# Substitutions in a minibinder against aminoglycoside N(6')-acetyltransferase type 1

How can a small protein cover the nonpolar parts of a surface while satisfying the backbone groups and charges among them? That is the problem at this site on aminoglycoside N(6')-acetyltransferase type 1, a bacterial antibiotic-resistance enzyme. It combines a strand edge, a proline-rich loop and an alanine-rich helix, with acidic and basic side chains close by. Every structure and outcome here is a computed prediction, and none is an experimental measurement.

Target sequence: MTTAPHPPAFEIRVARVGDAPEISRLLAELRHPTSAESIASRWAAWSAEGNSALAAACPDGTLLGVATLHRTIVLHRPRPVGRITVLVVDERYRGRGIGRALVAAAESALAAAGCGLLEITSNLRLVEAHAFYEHLGYARSSFRFVKELA

Starting minibinder, 79 residues: DDDDDDDDSDADAAIARFVRLAGRRAARALGLPDPSDQLRFDLRNGLLIYRDADGEVYYFPAENILTPAEWRRFLRLLR

Predicted complex (target, then binder):
């Protein structure tokens, strides 16, 4: 008999285009949700630009969370830079280590792809995200300036 | 004066034991030989990594394979 809750049984795998309905459901927790049809229609082009995703998946195909990743080559570093561009966990299952597991898997996958640095560019409402990523060993390193182009 | 070296060697052996334990449990659950070329342990990230016959990659947090007591002991050894 355990004395502490365990996360739901799940594995972390590379997301597939067939996951689009569940990815859409999870992304609805963001301010700008994206339909499953839109995700599916853009999947191949998005993937070809150095993007991928990891899914925390239950055996029945339900996703407990998703992390989208980007890998880019920069001229002034000897190894590519990896980025976590989205991290979302089903709100019903937060606090169970799923986000931590997704970040660990992203680090493993991006390191295997040759990345020497991993950056967080996810917009998780900065205050809450700071504590989460700092606990995982990420350091704040720079400010971002933005400008919308016409 | 070099007690740290001996402690590191003991910790390395203990870590290796947990890695083998997690691999054995995963191999059994997946119907694979133990050891299996399809399983690798990512010590840095605490993950067991499985590549299936089609080349799909799966990540299993060691936290989900080890008992909570084993996981806590494993984490202490990594520090």
């Amino acid at each position: 008999m355990t004395t502490a809750p365990h996360p739901p049984a799940f594995e972390i795998r590379v997301a597939r285009v067939g996951d689009a309905p569940e990815i859409s459901r999870l992304l609805a927790e963001l301010r700008h949700p994206t339909s499953a049809e839109s995700i599916a229609s853009r999947w191949a082009a998005w993937s070809a630009e150095g993007n991928s995703a990891l899914a925390a998946a239950c055996p029945d195909g339900t996703l407990l969370g998703v992390a989208t990743l980007h890998r880019t080559i920069v001229l002034h570093r000897p190894r590519p830079v990896g980025r976590i561009t989205v991290l979302v966990v089903d709100e019903r299952y937060r606090g169970r280590g799923i986000g931590r597991a997704l970040v660990a898997a992203a680090e493993s996958a991006l390191a295997a792809a040759g990345c020497g640095l991993l950056e967080i560019t996810s917009n998780l409402r900065l205050v809450e995200a700071h504590a989460f990523y700092e606990h995982l060993g990420y350091a704040r390193s720079s400010f971002r300036f933005v400008k919308e182009l016409a | 004066d070099d007690d740290d070296d001996d402690d590191d060697s003991d910790a390395d052996a203990a870590i290796a034991r947990f890695v083998r334990l997690a691999g054995r449990r995963a191999a059994r659950a997946l119907g694979l030989p133990d050891p299996s070329d399809q399983l690798r342990f990512d010590l840095r990230n605490g993950l067991l990594i499985y590549r299936d016959a089609d080349g799909e990659v799966y990540y299993f947090p060691a936290e989900n394979i080890l008992t909570p007591a084993e996981w806590r002991r494993f984490l202490r050894l990594l520090r």

In the starting model, binder Tyr59 pairs its backbone with target Ile12, while its strand neighbors Tyr58 and Phe60 lie against target Glu11. Binder Asp42, Asn45, Leu47 and Glu63 meet the target helix. Each candidate is built on the running best and compared with it, and all substitutions are in the binder.

1. D42Q+E56A+E63K makes predicted binding much weaker, and the model finds no reliable placement for the binder. Originally, strand residue Asp42 hydrogen-bonds to target Ser108, loop residue Glu63 forms a salt bridge with target Arg100, and Glu56 has no lasting contact. Lysine facing arginine could turn attraction into repulsion, though the charge reversal is not tested alone.

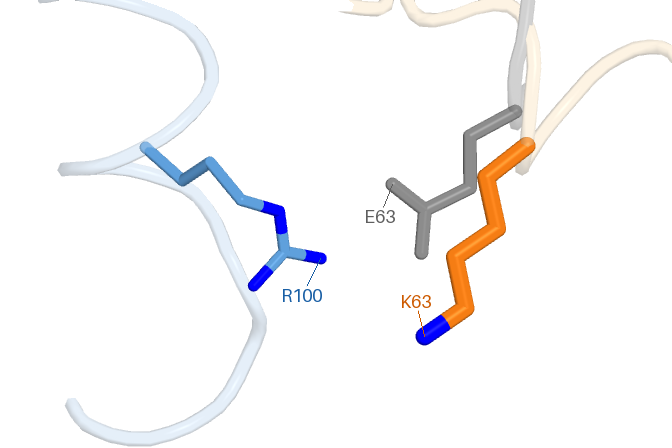
E63K overlaid on the earlier pose near target Arg100, with the old side chain gray, the new one orange and the target blue. Throughout, dashed lines are the polar contacts of just the one model drawn; some don't hold up in repeat predictions, and the text doesn't count them.

2. Against the target, N45H+E63D+P68A is predicted to perform worse than the running best. In its loop, His45 extends beyond target Ala104 to Ser108 and hydrogen-bonds to Glu107. However, the shorter Asp63 misses target Arg100, and binder Leu47 leaves target Ala105. Position 68 makes no steady contact either way. The losses may outweigh the histidine's added reach.

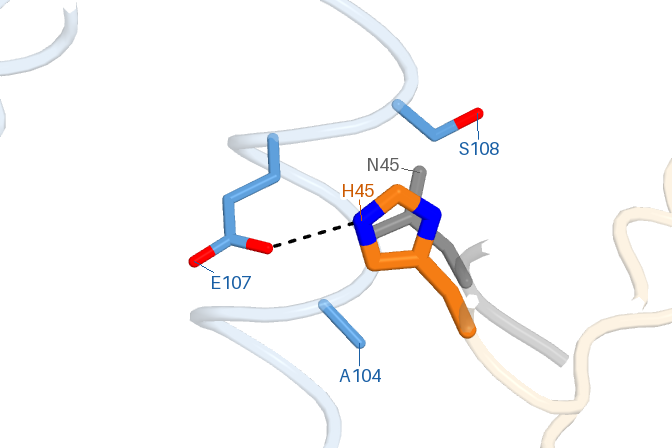
N45H with target Ala104, Glu107 and Ser108.

3. Carrying L39M+L47I+A53P, the binder is expected to attach far less firmly, with no dependable pose. Of the replaced residues, only Leu47, on the second strand, has steady contacts, with target Ala104 and Ala105. Isoleucine branches nearer the backbone and may fit these alanines poorly, although the other substitutions could disturb the fold.

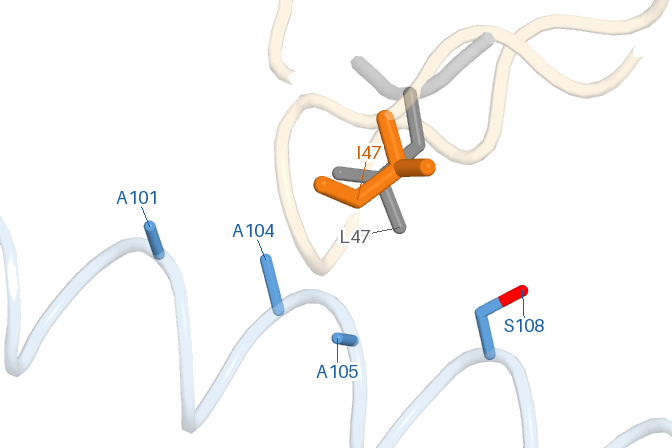
L47I overlaid on the earlier pose, with target Ala101, Ala104, Ala105 and Ser108.

4. The modelled interface after N64F+I65Y is plausibly more stable, and this candidate becomes the running best. Asn64 only grazes target Phe10, whereas Phe64 rests against Pro7, Phe10 and Gly97. Tyr65 hydrogen-bonds to the backbone of target Phe10, where isoleucine has no regular partner. Binder Leu30 also gains target Ala9, Phe10 and Pro59. Together, the substitutions appear to put a little-used binder loop to work.

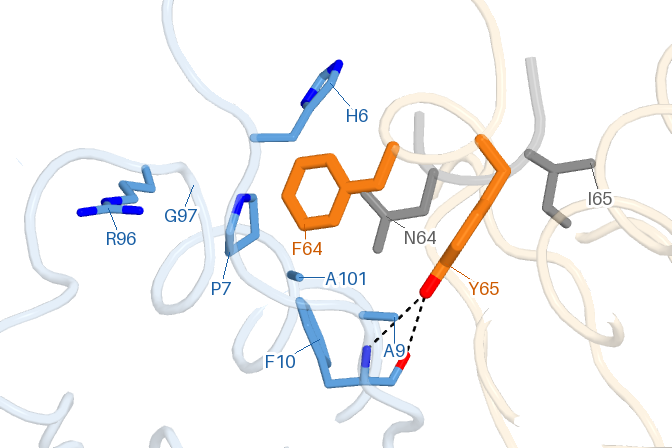
N64F+I65Y with target His6, Pro7, Ala9, Phe10, Arg96, Gly97 and Ala101.

5. Next is L30F+L47I+F64S, a looser binder than the running best by prediction. Phe30, in the first helix, trades target Ala9 for Cys58. Ile47 keeps target Ala104 but loses Ala105, and Ser64 exchanges nonpolar packing for hydrogen bonds to the backbone of target Pro7 and Pro8. Binder Arg44 gains a salt bridge with target Glu107, but the links to target Ser108 and Arg100 break. No single cause stands out.

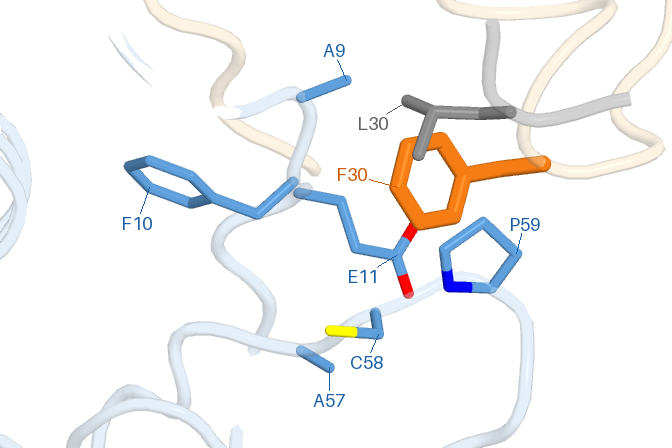
L30F with target Ala9, Phe10, Glu11, Ala57, Cys58 and Pro59.

6. D42S+L47H+F60L makes computed binding far weaker, leaving the binder's position uncertain. It alters the hydrogen-bond partner of target Ser108, removes the ring lying against target Glu11, and puts polar histidine where leucine covers the helix alanines. Their methyl groups offer histidine no hydrogen bonds, which may be part of the cost.

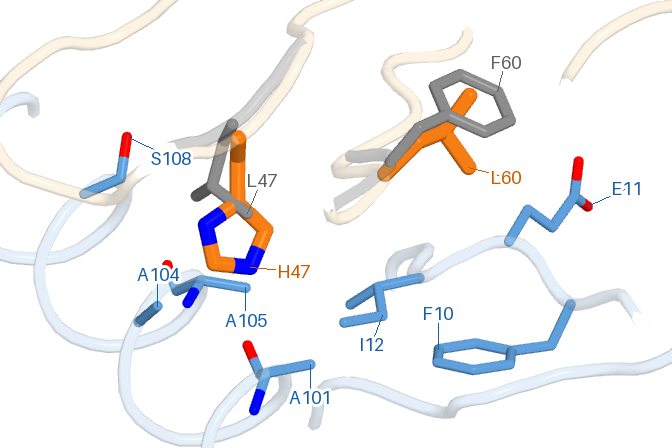
L47H+F60L overlaid on the earlier pose, with target Phe10, Glu11, Ile12, Ala101, Ala104, Ala105 and Ser108.

7. In the prediction, A29I+Y58K performs worse than the running best. Helix residue Ile29 settles against target Ala9, which alanine merely brushes. Lys58 forms a salt bridge with target Glu11 but gives up the tyrosine's contact with Arg13. A new charge pair evidently does not guarantee a gain, and either substitution could be responsible.

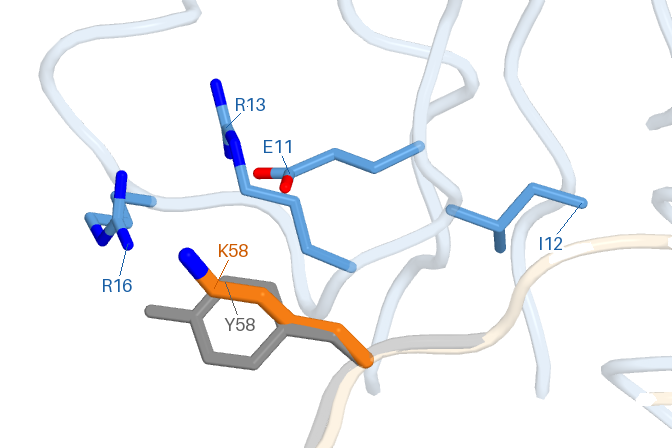
Y58K with target Glu11, Ile12, Arg13 and Arg16.

8. With D42E+E63D, the binder is expected to attach about as firmly as before, so the running best stays. Glu42 retains the hydrogen bond to target Ser108, and this time Asp63 reaches target Arg100. Small packing changes occur elsewhere. Keeping both carboxylates seems to preserve their roles despite the altered lengths.

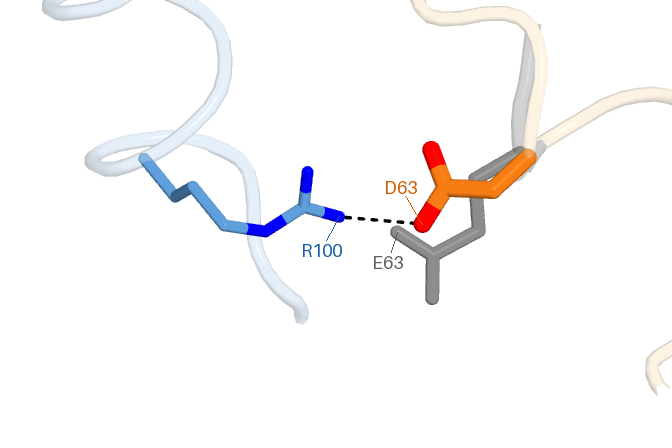
E63D with target Arg100.

9. After D42F+R44M+L66F, the predicted interface is much less stable, and no trustworthy pose emerges. Loop residues Arg44 and Leu66 only skim target Ala111 and His6, respectively, in the running best. Phenylalanine at 42 cannot keep the side-chain hydrogen bond to target Ser108 and may crowd the helix, though this is only one possible cause.

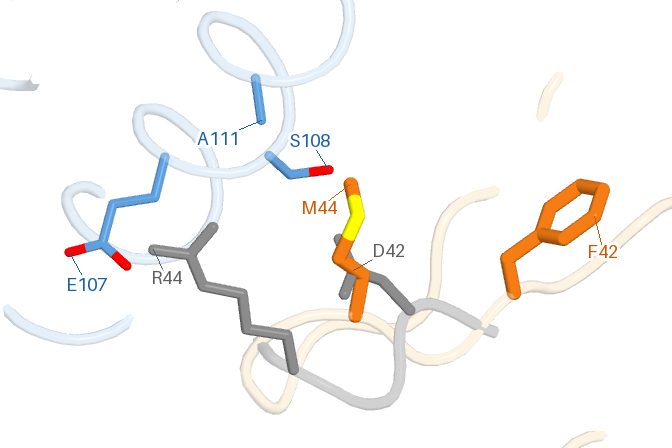
D42F+R44M overlaid on the earlier pose, with target Glu107, Ser108 and Ala111.

10. The candidate Y58R+F64E+Y65M is predicted to be a far looser binder. Arg58 pairs with target Glu11 but sits near the similarly charged Arg16. Glu64 abandons target Pro7, Phe10 and Gly97 and scarcely reaches Arg96, while Met65 loses the hydrogen bond to target Phe10. The detachment of both loop residues is a likely explanation.

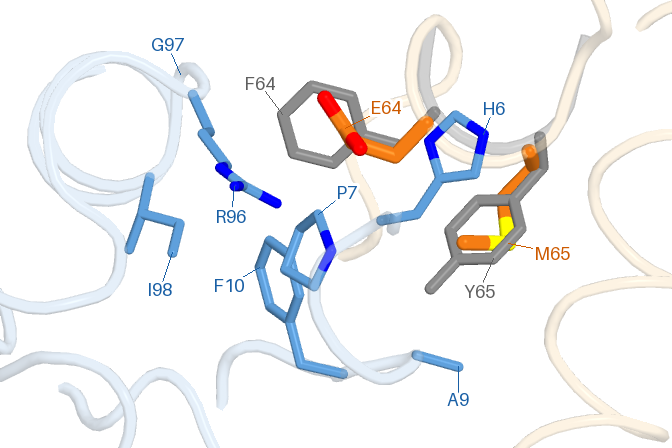
F64E+Y65M with target His6, Pro7, Ala9, Phe10, Arg96, Gly97 and Ile98.

11. N45A+Y65L makes predicted binding weaker. Ala45 hardly reaches target Ala104, and Leu65 finds no replacement for the tyrosine's hydrogen bond. Binder Leu30 also loses target Ala9, Phe10 and Pro59, the contacts it gains in candidate 4. This suggests that an aromatic residue at 65 helps seat the binder's first helix.

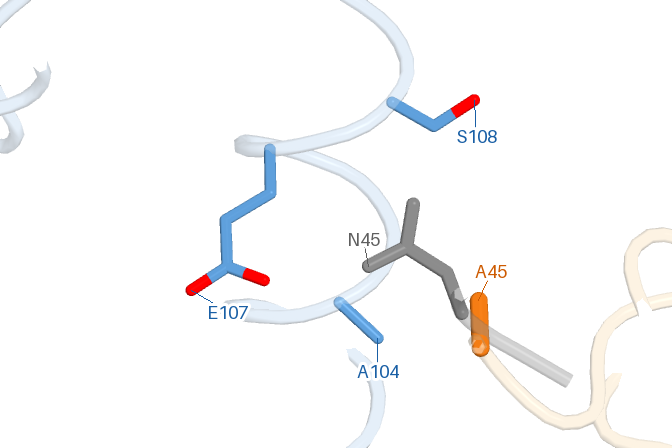
N45A with target Ala104, Glu107 and Ser108.

12. Against the target, Y59H+P61E+L66M performs far worse in the model, which cannot place it with confidence. Beforehand, Tyr59 covers target Ile12 and Ala105, and Pro61 lies against target Phe10 and Ala101, while Leu66 is peripheral. Histidine can still make backbone hydrogen bonds, so a likelier problem is putting polar and charged side chains on this nonpolar surface.

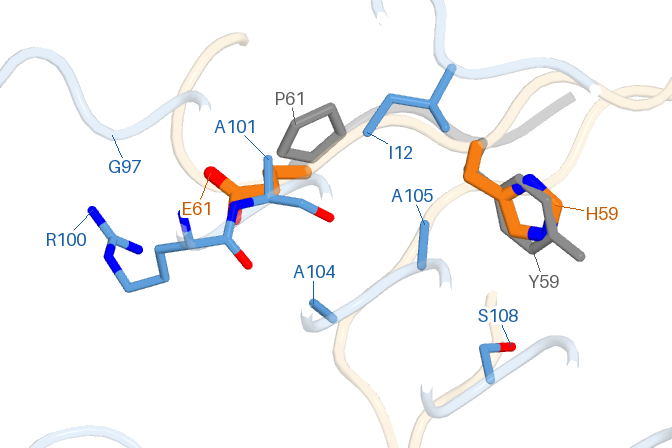
Y59H+P61E overlaid on the earlier pose, with target Ile12, Gly97, Arg100, Ala101, Ala104, Ala105 and Ser108.

13. Carrying L30F+F64A+Y65F, the binder is expected to attach more firmly, and it becomes the running best. Phe30 meets target Phe10, Glu11, Cys58 and Pro59. Ala64 keeps only target Pro7, and Phe65 leans on target Ala9 in place of the former hydrogen bond. The binder repositions: Tyr59 replaces Asp42 as the partner of target Ser108, Leu47 slides to target Ala101, and Arg44 makes a backbone hydrogen bond with target Arg100. Since L30F also appears in candidate 5, the gain seems to depend on the combination.

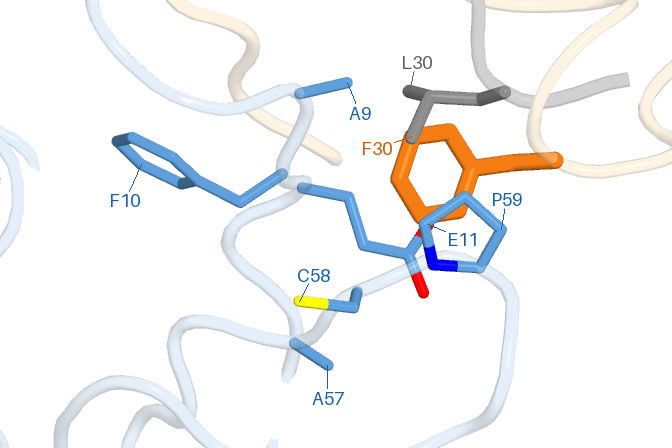
L30F with target Ala9, Phe10, Glu11, Ala57, Cys58 and Pro59.

14. The modelled interface after F30L+N45H+A64Q is plausibly as stable as before, and the running best is unchanged. Leu30 loses the ring's contacts, but His45 again hydrogen-bonds to target Glu107, and Gln64 bonds to the backbone of target Ala9 and Phe10. The binder moves once more, returning Asp42 to target Ser108. Polar gains may offset the lost packing.

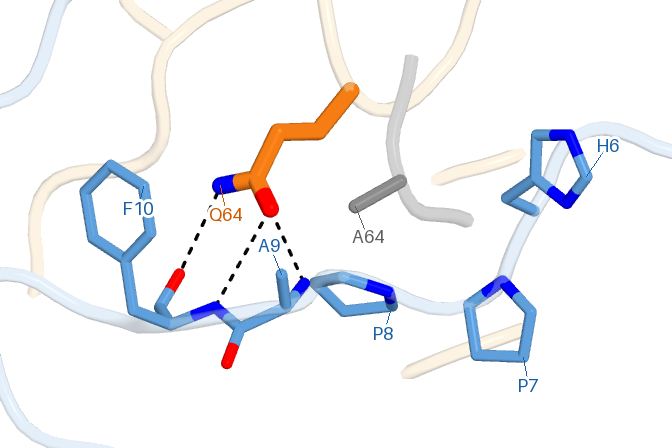
A64Q with target His6, Pro7, Pro8, Ala9 and Phe10.

15. Evaluating N45R+A64F gives a much looser predicted binder, without a credible pose. Both substitutions enlarge loop residues, Asn45 beside target Ala104 and Ala64 beside target Pro7. Phenylalanine fits at 64 in candidate 4, but it may lack room now that Phe30 and Phe65 are present. This candidate cannot separate that possibility from an effect of the arginine.

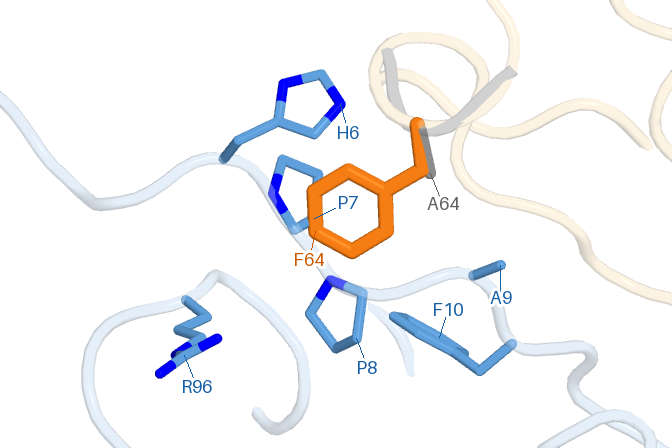
A64F overlaid on the earlier pose, with target His6, Pro7, Pro8, Ala9, Phe10 and Arg96.

16. N45R+G46R+Y58R makes predicted binding stronger, giving a new running best. Arg45 stretches across target Ala104 and Ser108 and forms a salt bridge with Glu107. Arg58 trades the tyrosine's packing for a salt bridge with target Glu11, and binder Leu47 returns to target Ala104 and Ala105. Arg46, replacing a glycine with no steady contact, sits near target Arg100, a possible repulsion that the salt bridges may outweigh. N45R and Y58R are thus tolerated here, which points toward their companion substitutions in candidates 15 and 10.

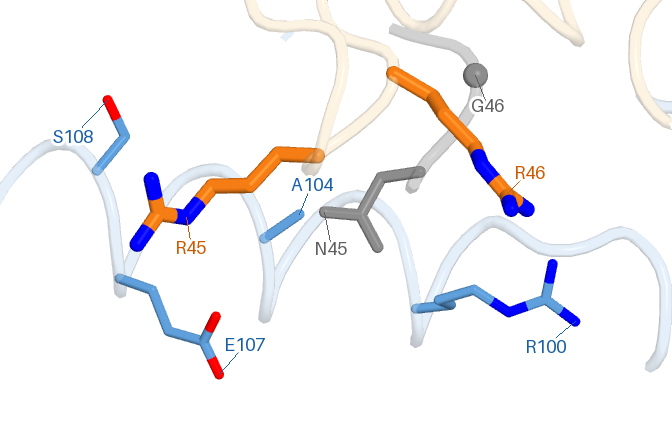
N45R+G46R with target Arg100, Ala104, Glu107 and Ser108.

17. Against the target, F60Y+E63L is predicted to perform on par with the running best, and it is not kept. Tyr60 adds a hydrogen bond to target Glu11, and Leu63 touches target Gly97 as well as Pro7, while binder Arg58 nears the positive target Arg16. Glu63 already lacks its salt bridge in the running best, which may explain why its charge is dispensable.

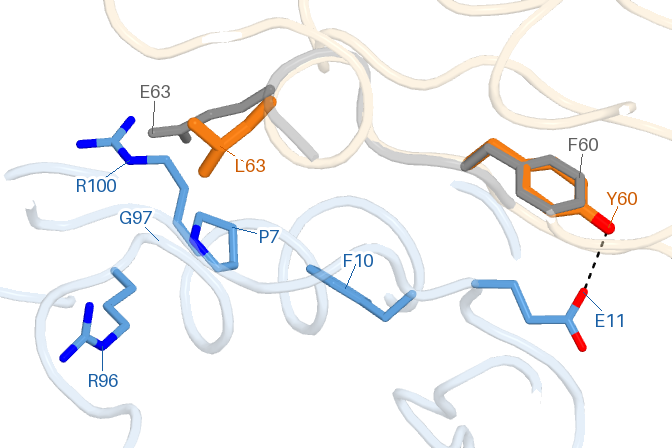
F60Y+E63L with target Pro7, Phe10, Glu11, Arg96, Gly97 and Arg100.

The best design overall is candidate 16, which differs from the start by L30F+N45R+G46R+Y58R+N64A+I65F. Its interface is modelled with confidence, and its predicted binding is far better than that of the starting design.

Final sequence: DDDDDDDDSDADAAIARFVRLAGRRAARAFGLPDPSDQLRFDLRRRLLIYRDADGEVRYFPAEAFLTPAEWRRFLRLLR

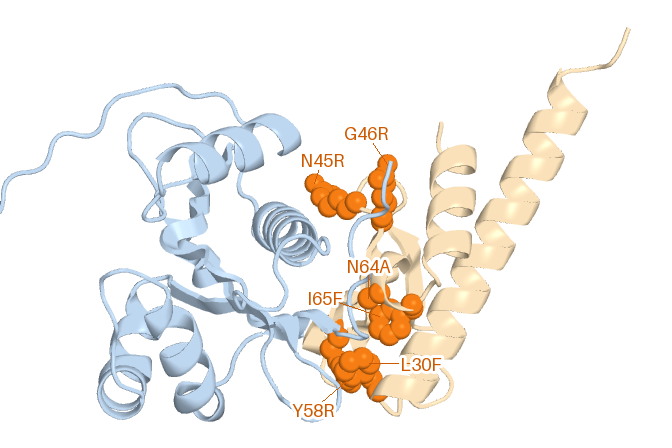
The final complex, with the target pale blue, the binder pale orange and side chains that differ from the start as orange spheres.

For this target, the predictions favor a nonpolar center flanked by salt bridges. Binder Tyr59 pairs with the strand edge at target Ile12, Leu47 covers target Ala104 and Ala105, and Pro61 covers target Phe10 and Ala101. Aromatic residues at binder positions 30, 60 and 65 suit the surface around target Ala9 to Glu11 and Pro59, with alanine at 64 in this arrangement. Arginines at binder positions 45 and 58 complement target Glu107 and Glu11.

The predictions discourage polar replacements at binder positions 47, 59 and 61, isoleucine at 47, loss of the carboxylate at 42, loss of the ring at 65, and phenylalanine at 64 alongside Phe30 and Phe65. Because every candidate changes several residues, these preferences are inferences from combinations.